What a nanobody needs to bind ribosomal protein uS17

The surface this nanobody covers on uS17, a protein of the small ribosomal subunit, is mostly a set of strands and the loops beside them. Isoleucines, a phenylalanine and exposed backbone lie among lysines and glutamates, so greasy and charged patches are close neighbors. Nothing here is measured: all structures and outcomes come from a model that predicts structure.

The target: MTARNIGIEAKPPEKECNDPKCAWHGKLPVRKKTFIGKVVSARPFKTVVVEREFLHYIPKYERYEKRKSKLYAHNPECINAKEGDIVKIAECRKLSKLKAFVVIEKI

The starting nanobody: QVQLVESGGGLVQAGGSLRLSCAASGFPDSPNYMAWYRQAPGKEREWVAAILIGHGILKYADSVKGRFTISRDNAKNTVYLQMNSLKPEDTAVYYCYVNYYYSYWGQGTQVTVSA

Here is the predicted structure of the unmutated complex.
């Protein structure tokens, strides 16, 4: 299966896959909302946990506070992101209870 | 109202240095990812360097490791690219990139490295 146009600026993977939940080689539509973060777990089957750290301003103390969020994303084999990788994930329909993103690019 | 403004490009001899700046404004919070890309004539845009701000992770393309340094001024939402030991193959338009829910691109700044 050749990579399709997914409507988001991203480098398509070099490998092909047959995963129906792959944004590039499957039929899973993705939304333009994306996040970039670090893969902190790749243990679940075809799934990665991606952590974003960001700075939130606290006006009372005139300081930034580090905050974290964890997002679950489908990990197609053509990308096969691993723990420690920096990835771009795109919002999609809910694939499972916690999983509403798919990995589209390994940076 | 988001703006990314690059500066610091120019003409330099091989072996020389340039420092690019990207000032980001109009974001409600500090973006967590800022990067530099470049595009040479007739080539696809390629990733050069990035900073993952919250994690404090810096990453570089193999072609620029040891020569380029990305850094950030926390107070001003400004990212720098210090380019040392420049080569003619570094000639390109350099673009600032921010991911903040969506992709945002600057206008680009030309870097030309003469032999």
């Amino acid at each position: 299966m050749t990579a399709r146009n997914i409507g988001i600026e991203a480098k398509p993977p070099e490998k092909e896959c047959n995963d129906p939940k792959c944004a590039w080689h499957g039929k899973l539509p993705v939304r333009k909302k994306t996040f970039i973060g670090k893969v902190v777990s790749a243990r679940p089957f075809k799934t990665v946990v991606v952590e974003r750290e960001f700075l939130h301003y606290i006006p009372k103390y005139e300081r930034y506070e580090k905050r974290k969020s964890k997002l679950y994303a489908h990990n197609p084999e053509c990308i096969n992101a691993k723990e420690g990788d920096i990835v771009k994930i795109a919002e999609c329909r809910k694939l499972s209870k916690l999983k509403a993103f798919v990995v589209i690019e390994k940076i | 109202q988001v703006q990314l403004v690059e500066s610091g490009g120019g003409l330099v001899q091989a072996g020389g240095s340039l420092r690019l700046s990207c000032a980001a404004s109009g974001f409600p919070d500090s973006p967590n990812y800022m990067a530099w890309y470049r595009q040479a004539p007739g080539k696809e845009r390629e990733w050069v360097a990035a900073i993952l701000i919250g994690h404090g992770i810096l990453k570089y393309a193999d072609s620029v490791k040891g020569r380029f340094t990305i850094s950030r001024d926390n107070a001003k939402n400004t990212v720098y690219l210090q380019m040392n030991s420049l080569k003619p193959e570094d000639t390109a338009v350099y673009y600032c990139y921010v991911n903040y829910y969506y992709s945002y691109w600057g206008q680009g700044t030309q870097v030309t490295v003469s032999a």

Residues are numbered sequentially along each chain, without an antibody numbering scheme. Every swap is in the nanobody, and each mutant is compared with the parent, the best design up to that point.

1. S103Y replaces a CDR3 serine that hydrogen-bonds to the target's K88. The result is a predicted loss. The tyrosine only grazes the target's I8, E9 and T34, and the bond to the lysine is gone. A useful polar contact seems to have been traded for a ring with little to rest against.

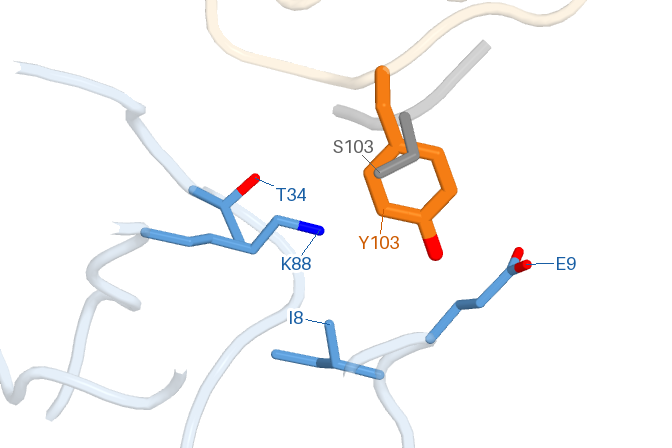
S103Y beside the target's I8, E9, T34 and K88, with the old side chain gray, the new one orange and target residues blue. These views use one predicted model apiece and draw its polar contacts as dashes; only those that persist from model to model count as bonds in the text.

2. D29G and S30Q alter CDR1, where the aspartate brushes the target's L55, H56 and Y57 and the serine rests against L55. Predicted binding is about unchanged, so the parent stays. The glycine has no lasting contact and the glutamine still lies on L55, suggesting that the longer side chain finds nothing new.

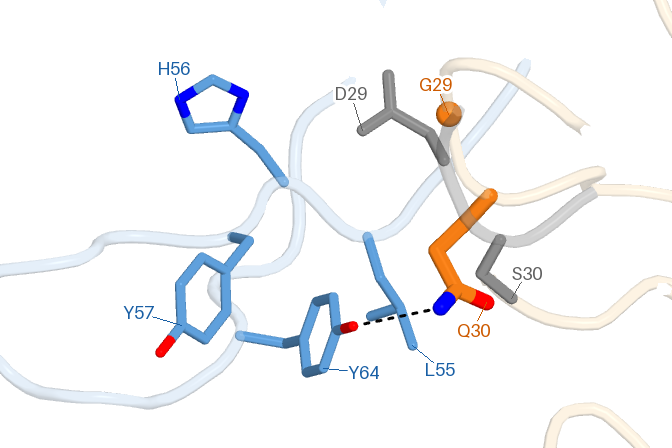
D29G and S30Q with the target's L55, H56, Y57 and Y64.

3. G54H changes a CDR2 glycine that skims the target's E53 and K66, and Y102W enlarges a CDR3 tyrosine lying against the target's K32 and K33. This mutant is less likely to bind, by the model, which cannot place it with confidence. Both swaps add bulk, so crowding is plausible, but neither can be singled out.

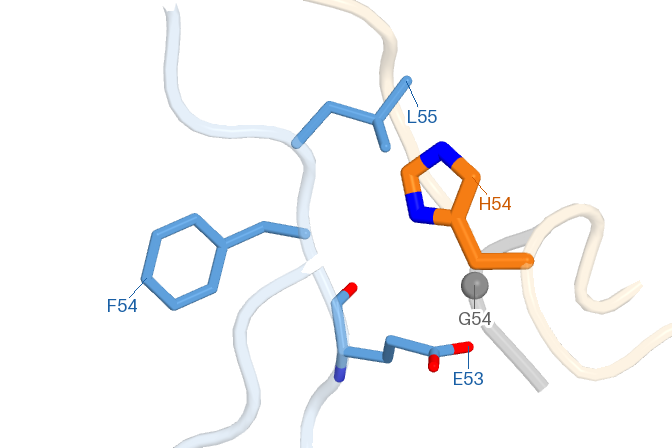
G54H near the target's E53, F54 and L55.

4. S103F returns to the serine bonded to the target's K88. The swap is expected to reduce affinity. The phenylalanine does settle against the target's I8 and T34, but it cannot hydrogen-bond to K88. The nanobody's Y97 also loses its bond to that lysine, and its W47 leaves the target's I107. With both aromatics, the inference is that a ring poorly replaces a polar partner here.

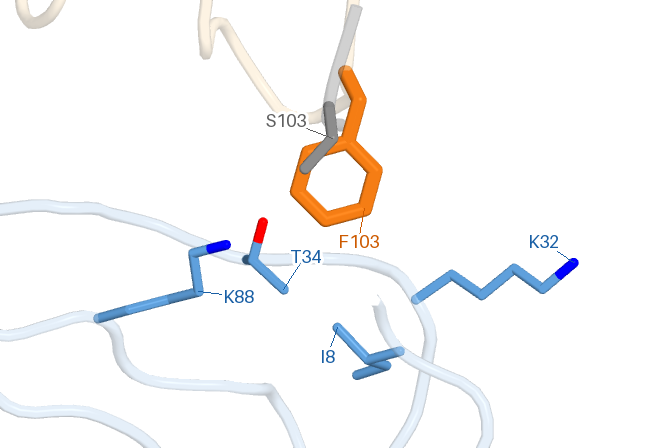
S103F among the target's I8, K32, T34 and K88.

5. H55K replaces a CDR2 histidine nestled against the target's K38, E51 and E53, while Y102F removes the hydroxyl from the ring on the target's K32 and K33. Together they are computed to be unfavorable. Yet the lysine forms salt bridges with the target's E51 and E53, and the phenylalanine keeps the tyrosine's contacts. The contacts don't explain this result, though exposed salt bridges often barely repay the cost of shedding water.

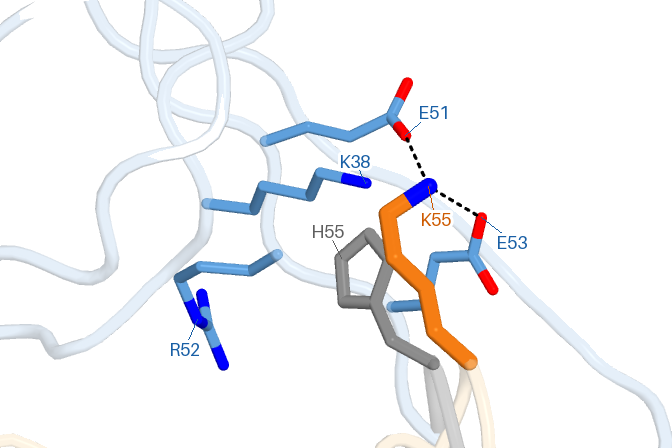
H55K with the target's K38, E51, R52 and E53.

6. Y33L and Y97G remove two tyrosines: the first, in CDR1, covers the target's I36 and I107, and the second, in CDR3, hydrogen-bonds to the target's K88. A large predicted loss follows, and the model finds no reliable docking. Giving up hydrophobic cover and a polar bond at once probably undermines the interface, though each swap's share is unknown.

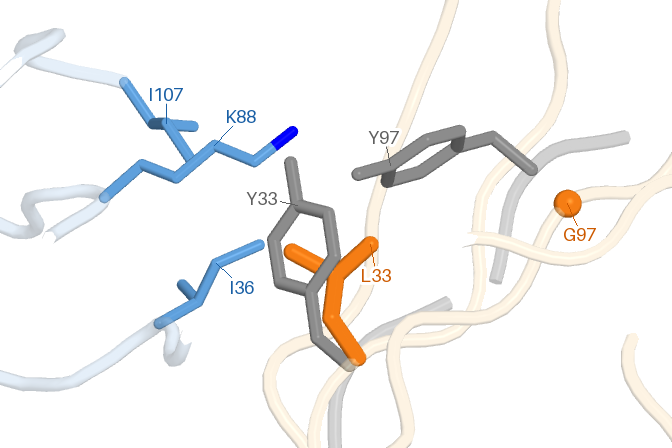
Y33L and Y97G opposite the target's I36, K88 and I107.

7. S30P puts proline in place of the CDR1 serine that rests on the target's L55. It is expected to enhance affinity, and this mutant becomes the parent. The proline touches both L55 and Y64 of the target. Its compact, nonpolar ring suits those side chains and may also stiffen the loop, which the glutamine tried earlier would not do.

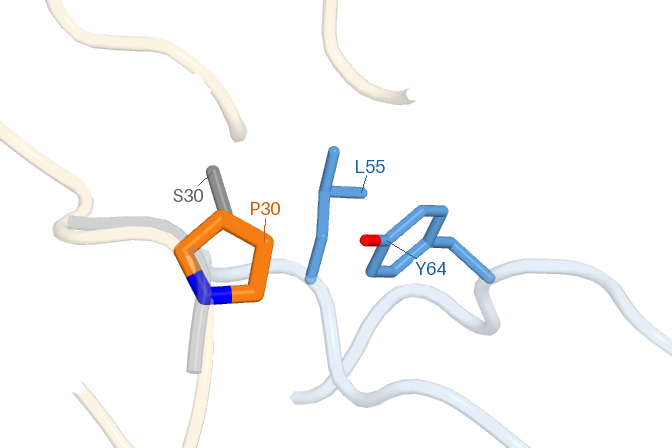
S30P beside the target's L55 and Y64.

8. N32D changes a CDR1 asparagine that hydrogen-bonds to the backbone of the target's I36. Y101F trims a CDR3 tyrosine that lies on the target's K33 and F35 and pairs backbones with T34. The pair is a predicted gain, and both swaps are carried forward. The aspartate trades the backbone bond for a salt bridge with the target's R52, while the phenylalanine keeps the tyrosine's contacts. Either the charge pair or a greasier ring could be responsible.

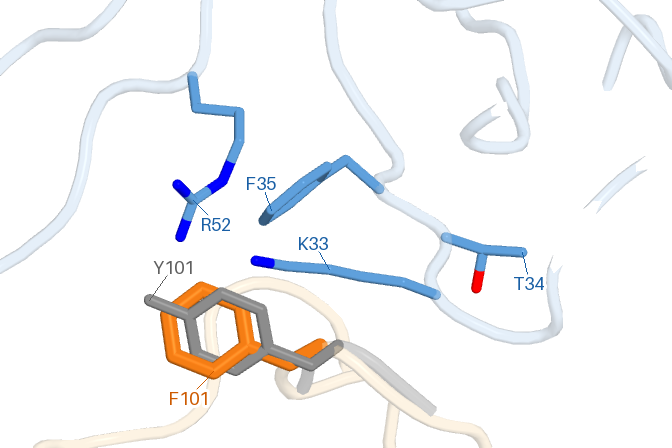
Y101F with the target's K33, T34, F35 and R52.

9. H55Y revisits the histidine, which now touches the target's K38, E51, R52 and E53. The model expects no real change in affinity, and histidine stays. The tyrosine lies against the target's K38 and E53 and hydrogen-bonds to the side chain and backbone of E51. Either polar ring apparently serves on this charged patch.

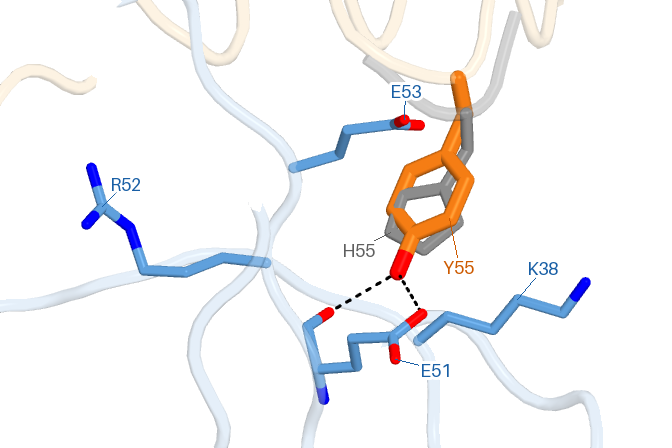
H55Y against the target's K38, E51, R52 and E53.

10. G54N alters the glycine, whose backbone now hydrogen-bonds to that of the target's E53. N99G strips a CDR3 asparagine that bonds to the target's T34 and touches I36. This mutant is far less likely to bind, by the model, and has no trustworthy pose. The asparagine's lost contacts may matter, or position 54 may lack room for a side chain, which would also fit the mutant carrying G54H.

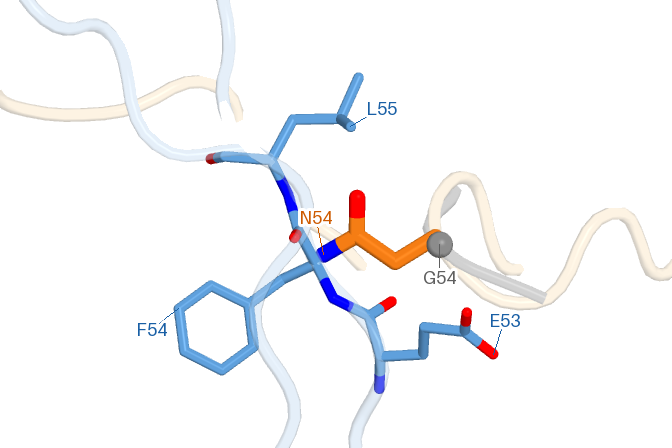
G54N, laid onto the parent's pose, with the target's E53, F54 and L55.

11. D29L replaces an aspartate now bonded to the backbone of the target's Y57, and F101W enlarges the ring on the target's K33 and F35. The combination is expected to hurt. The tryptophan keeps the old contacts and reaches the target's L71, but the leucine merely brushes the target's L55, and the nanobody's D32 loses its salt bridge. The lost polar contacts may outweigh the extra packing.

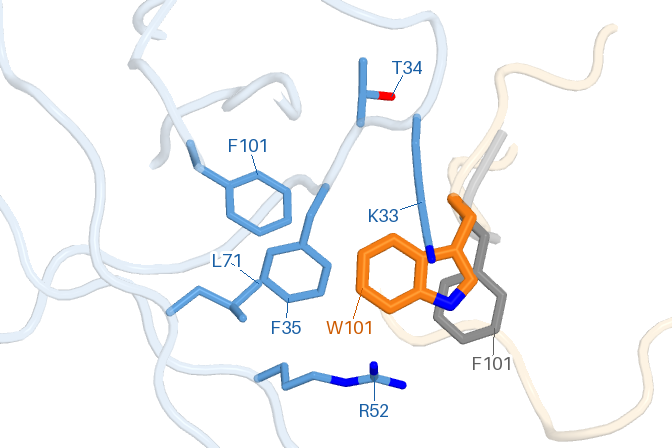
F101W with the target's K33, T34, F35, R52, L71 and its own F101.

12. K59R changes a CDR2 lysine that leans on the target's I86 and bonds to the backbone of I107. S103R replaces the serine, by now only in faint contact with the target's T34 and K88. The two are computed to be strongly unfavorable, leaving the pose uncertain. An arginine beside the target's K88 could bring repulsion, although K59R may contribute too.

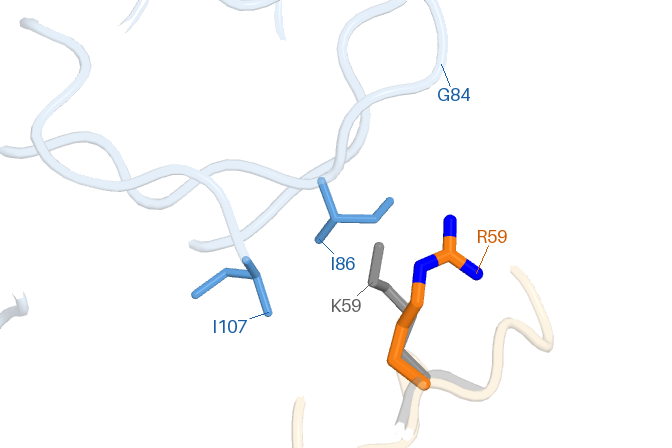
K59R near the target's G84, I86 and I107.

13. Y102T shrinks the ring on the target's K32 and K33, and S103D changes the serine that skims the target's T34 and K88. These swaps are expected to help, and both enter the parent. The threonine hydrogen-bonds to the backbone of the target's K32, and the aspartate forms a salt bridge with K88. Elsewhere, the nanobody's N99 gains a bond to the target's T34 backbone, its Y97 shifts from the target's K88 to I36, and its D32 loses the salt bridge. Short polar side chains seem to suit this lysine-rich edge.

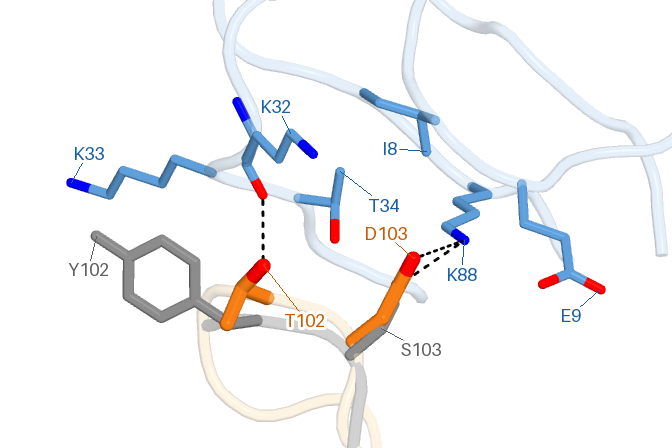
Y102T and S103D with the target's I8, E9, K32, K33, T34 and K88.

14. T102L replaces the threonine bonded to the backbone of the target's K32. Affinity is predicted to fall. Leucine touches that lysine but has no hydroxyl to offer. Since nothing else is swapped, this is good evidence that the hydrogen bond is worth more here than a greasy contact.

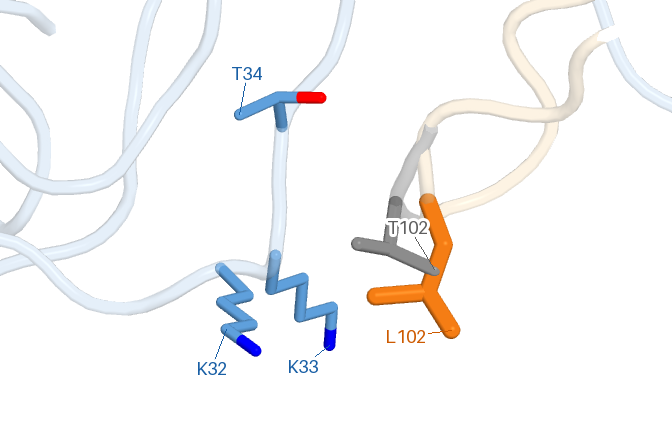
T102L beside the target's K32, K33 and T34.

15. Y33E changes the tyrosine over the target's I36 and I107, and L52E changes a CDR2 leucine resting on the target's G37. The predicted loss is large, with no dependable placement of the nanobody. Burying acids against a hydrophobic patch is costly, and the target's nearby glutamates may repel them as well.

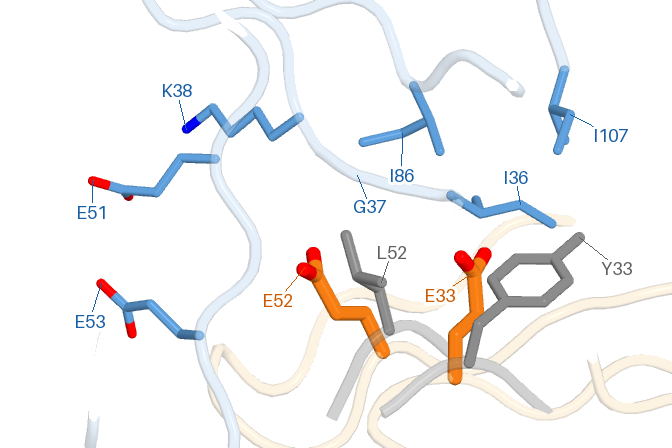
Y33E and L52E, laid onto the parent's pose, with the target's I36, G37, K38, E51, E53, I86 and I107.

16. Y33K and L52F replace the same tyrosine and leucine, over the target's I36, I107 and G37. This pair is expected to reduce affinity sharply. The new lysine touches the target's I36 and bonds to the backbone of E53, and the phenylalanine spreads across the target's I36, I86 and I107. Meanwhile the nanobody's H55 loses the target's E51 and R52. Every mutant lacking the nanobody's Y33 fares badly, which points to that ring, although it is never swapped alone.

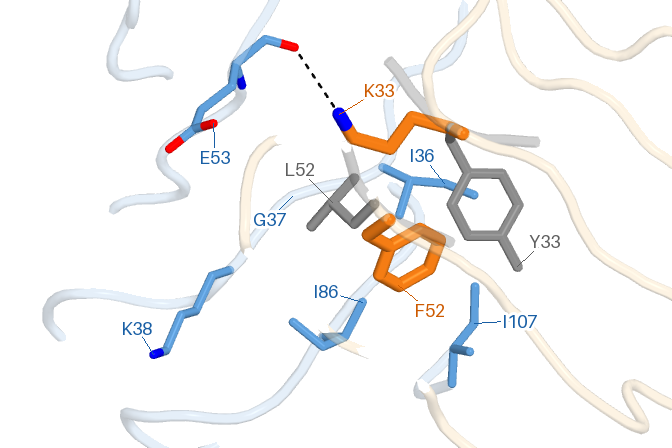
Y33K and L52F with the target's I36, G37, K38, E53, I86 and I107.

17. D32H replaces an aspartate that now only grazes the target's E53, and D103E lengthens the acid paired with the target's K88. By the model, the mutant is less likely to bind. The glutamate keeps the salt bridge. The histidine bonds to the backbone of the target's I36, while the nanobody's N99 loses its own bond there. Competition for that backbone, or a floppier acid, might explain the result.

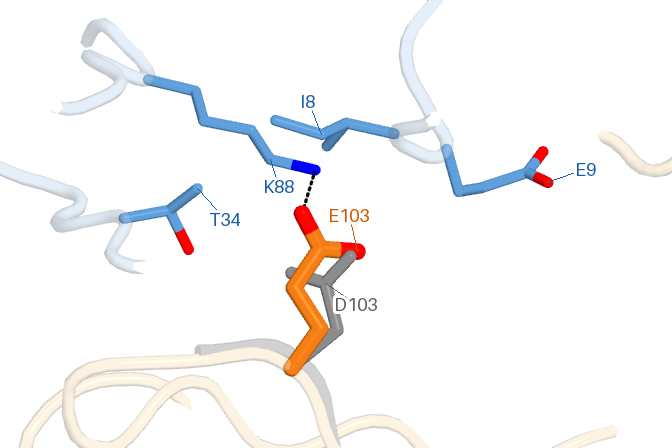
D103E with the target's I8, E9, T34 and K88.

18. L52G removes the side chain that rests on the target's G37. The computed effect is roughly neutral, and the parent is kept. The glycine makes no stable contact, the nanobody's H55 loses the target's K38 and E51, and its D32 regains the salt bridge with the target's R52. These shifts may cancel out. The leucine looks dispensable, so its removal alone is unlikely to explain the two preceding mutants at this position.

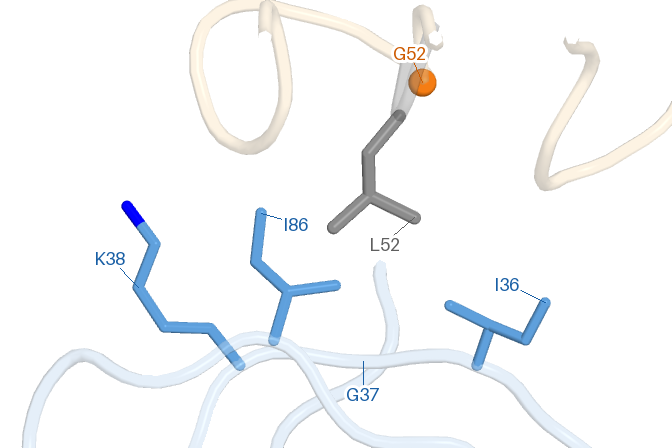
L52G opposite the target's I36, G37, K38 and I86.

The best design overall is mutant 13, carrying S30P, N32D, Y101F, Y102T and S103D. It is a large predicted gain over the start, and the model is confident in its interface.

Its sequence: QVQLVESGGGLVQAGGSLRLSCAASGFPDPPDYMAWYRQAPGKEREWVAAILIGHGILKYADSVKGRFTISRDNAKNTVYLQMNSLKPEDTAVYYCYVNYFTDYWGQGTQVTVSA

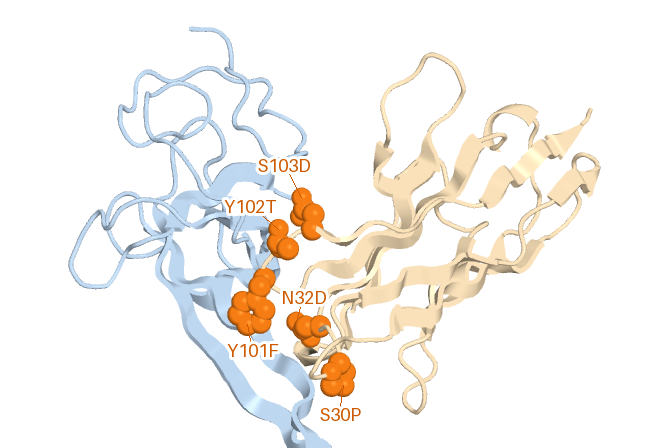
The final complex, with the target pale blue, the nanobody pale orange and the side chains that differ from the start as orange spheres.

So what does uS17 want? The predictions favor a CDR3 that follows the target from K32 to I36 and bonds to its backbone. In the nanobody, that means asparagine at 99, phenylalanine at 101 over the target's K33 and F35, threonine at 102, and aspartate at 103 facing the target's K88. The nanobody's Y33, Y97 and W47 cover the hydrophobic patch formed by the target's I36 and I107.

Around that core, the model favors proline at nanobody position 30 near the target's Y64, and histidine or tyrosine at 55 by the target's E51 and E53. Position 52 can do without its leucine. It disfavors aromatics at 103 and leucine at 102. On the weaker evidence of paired swaps, also avoid replacing the nanobody's Y33 or N99, adding a side chain at 54, or putting a positive charge next to the target's K88.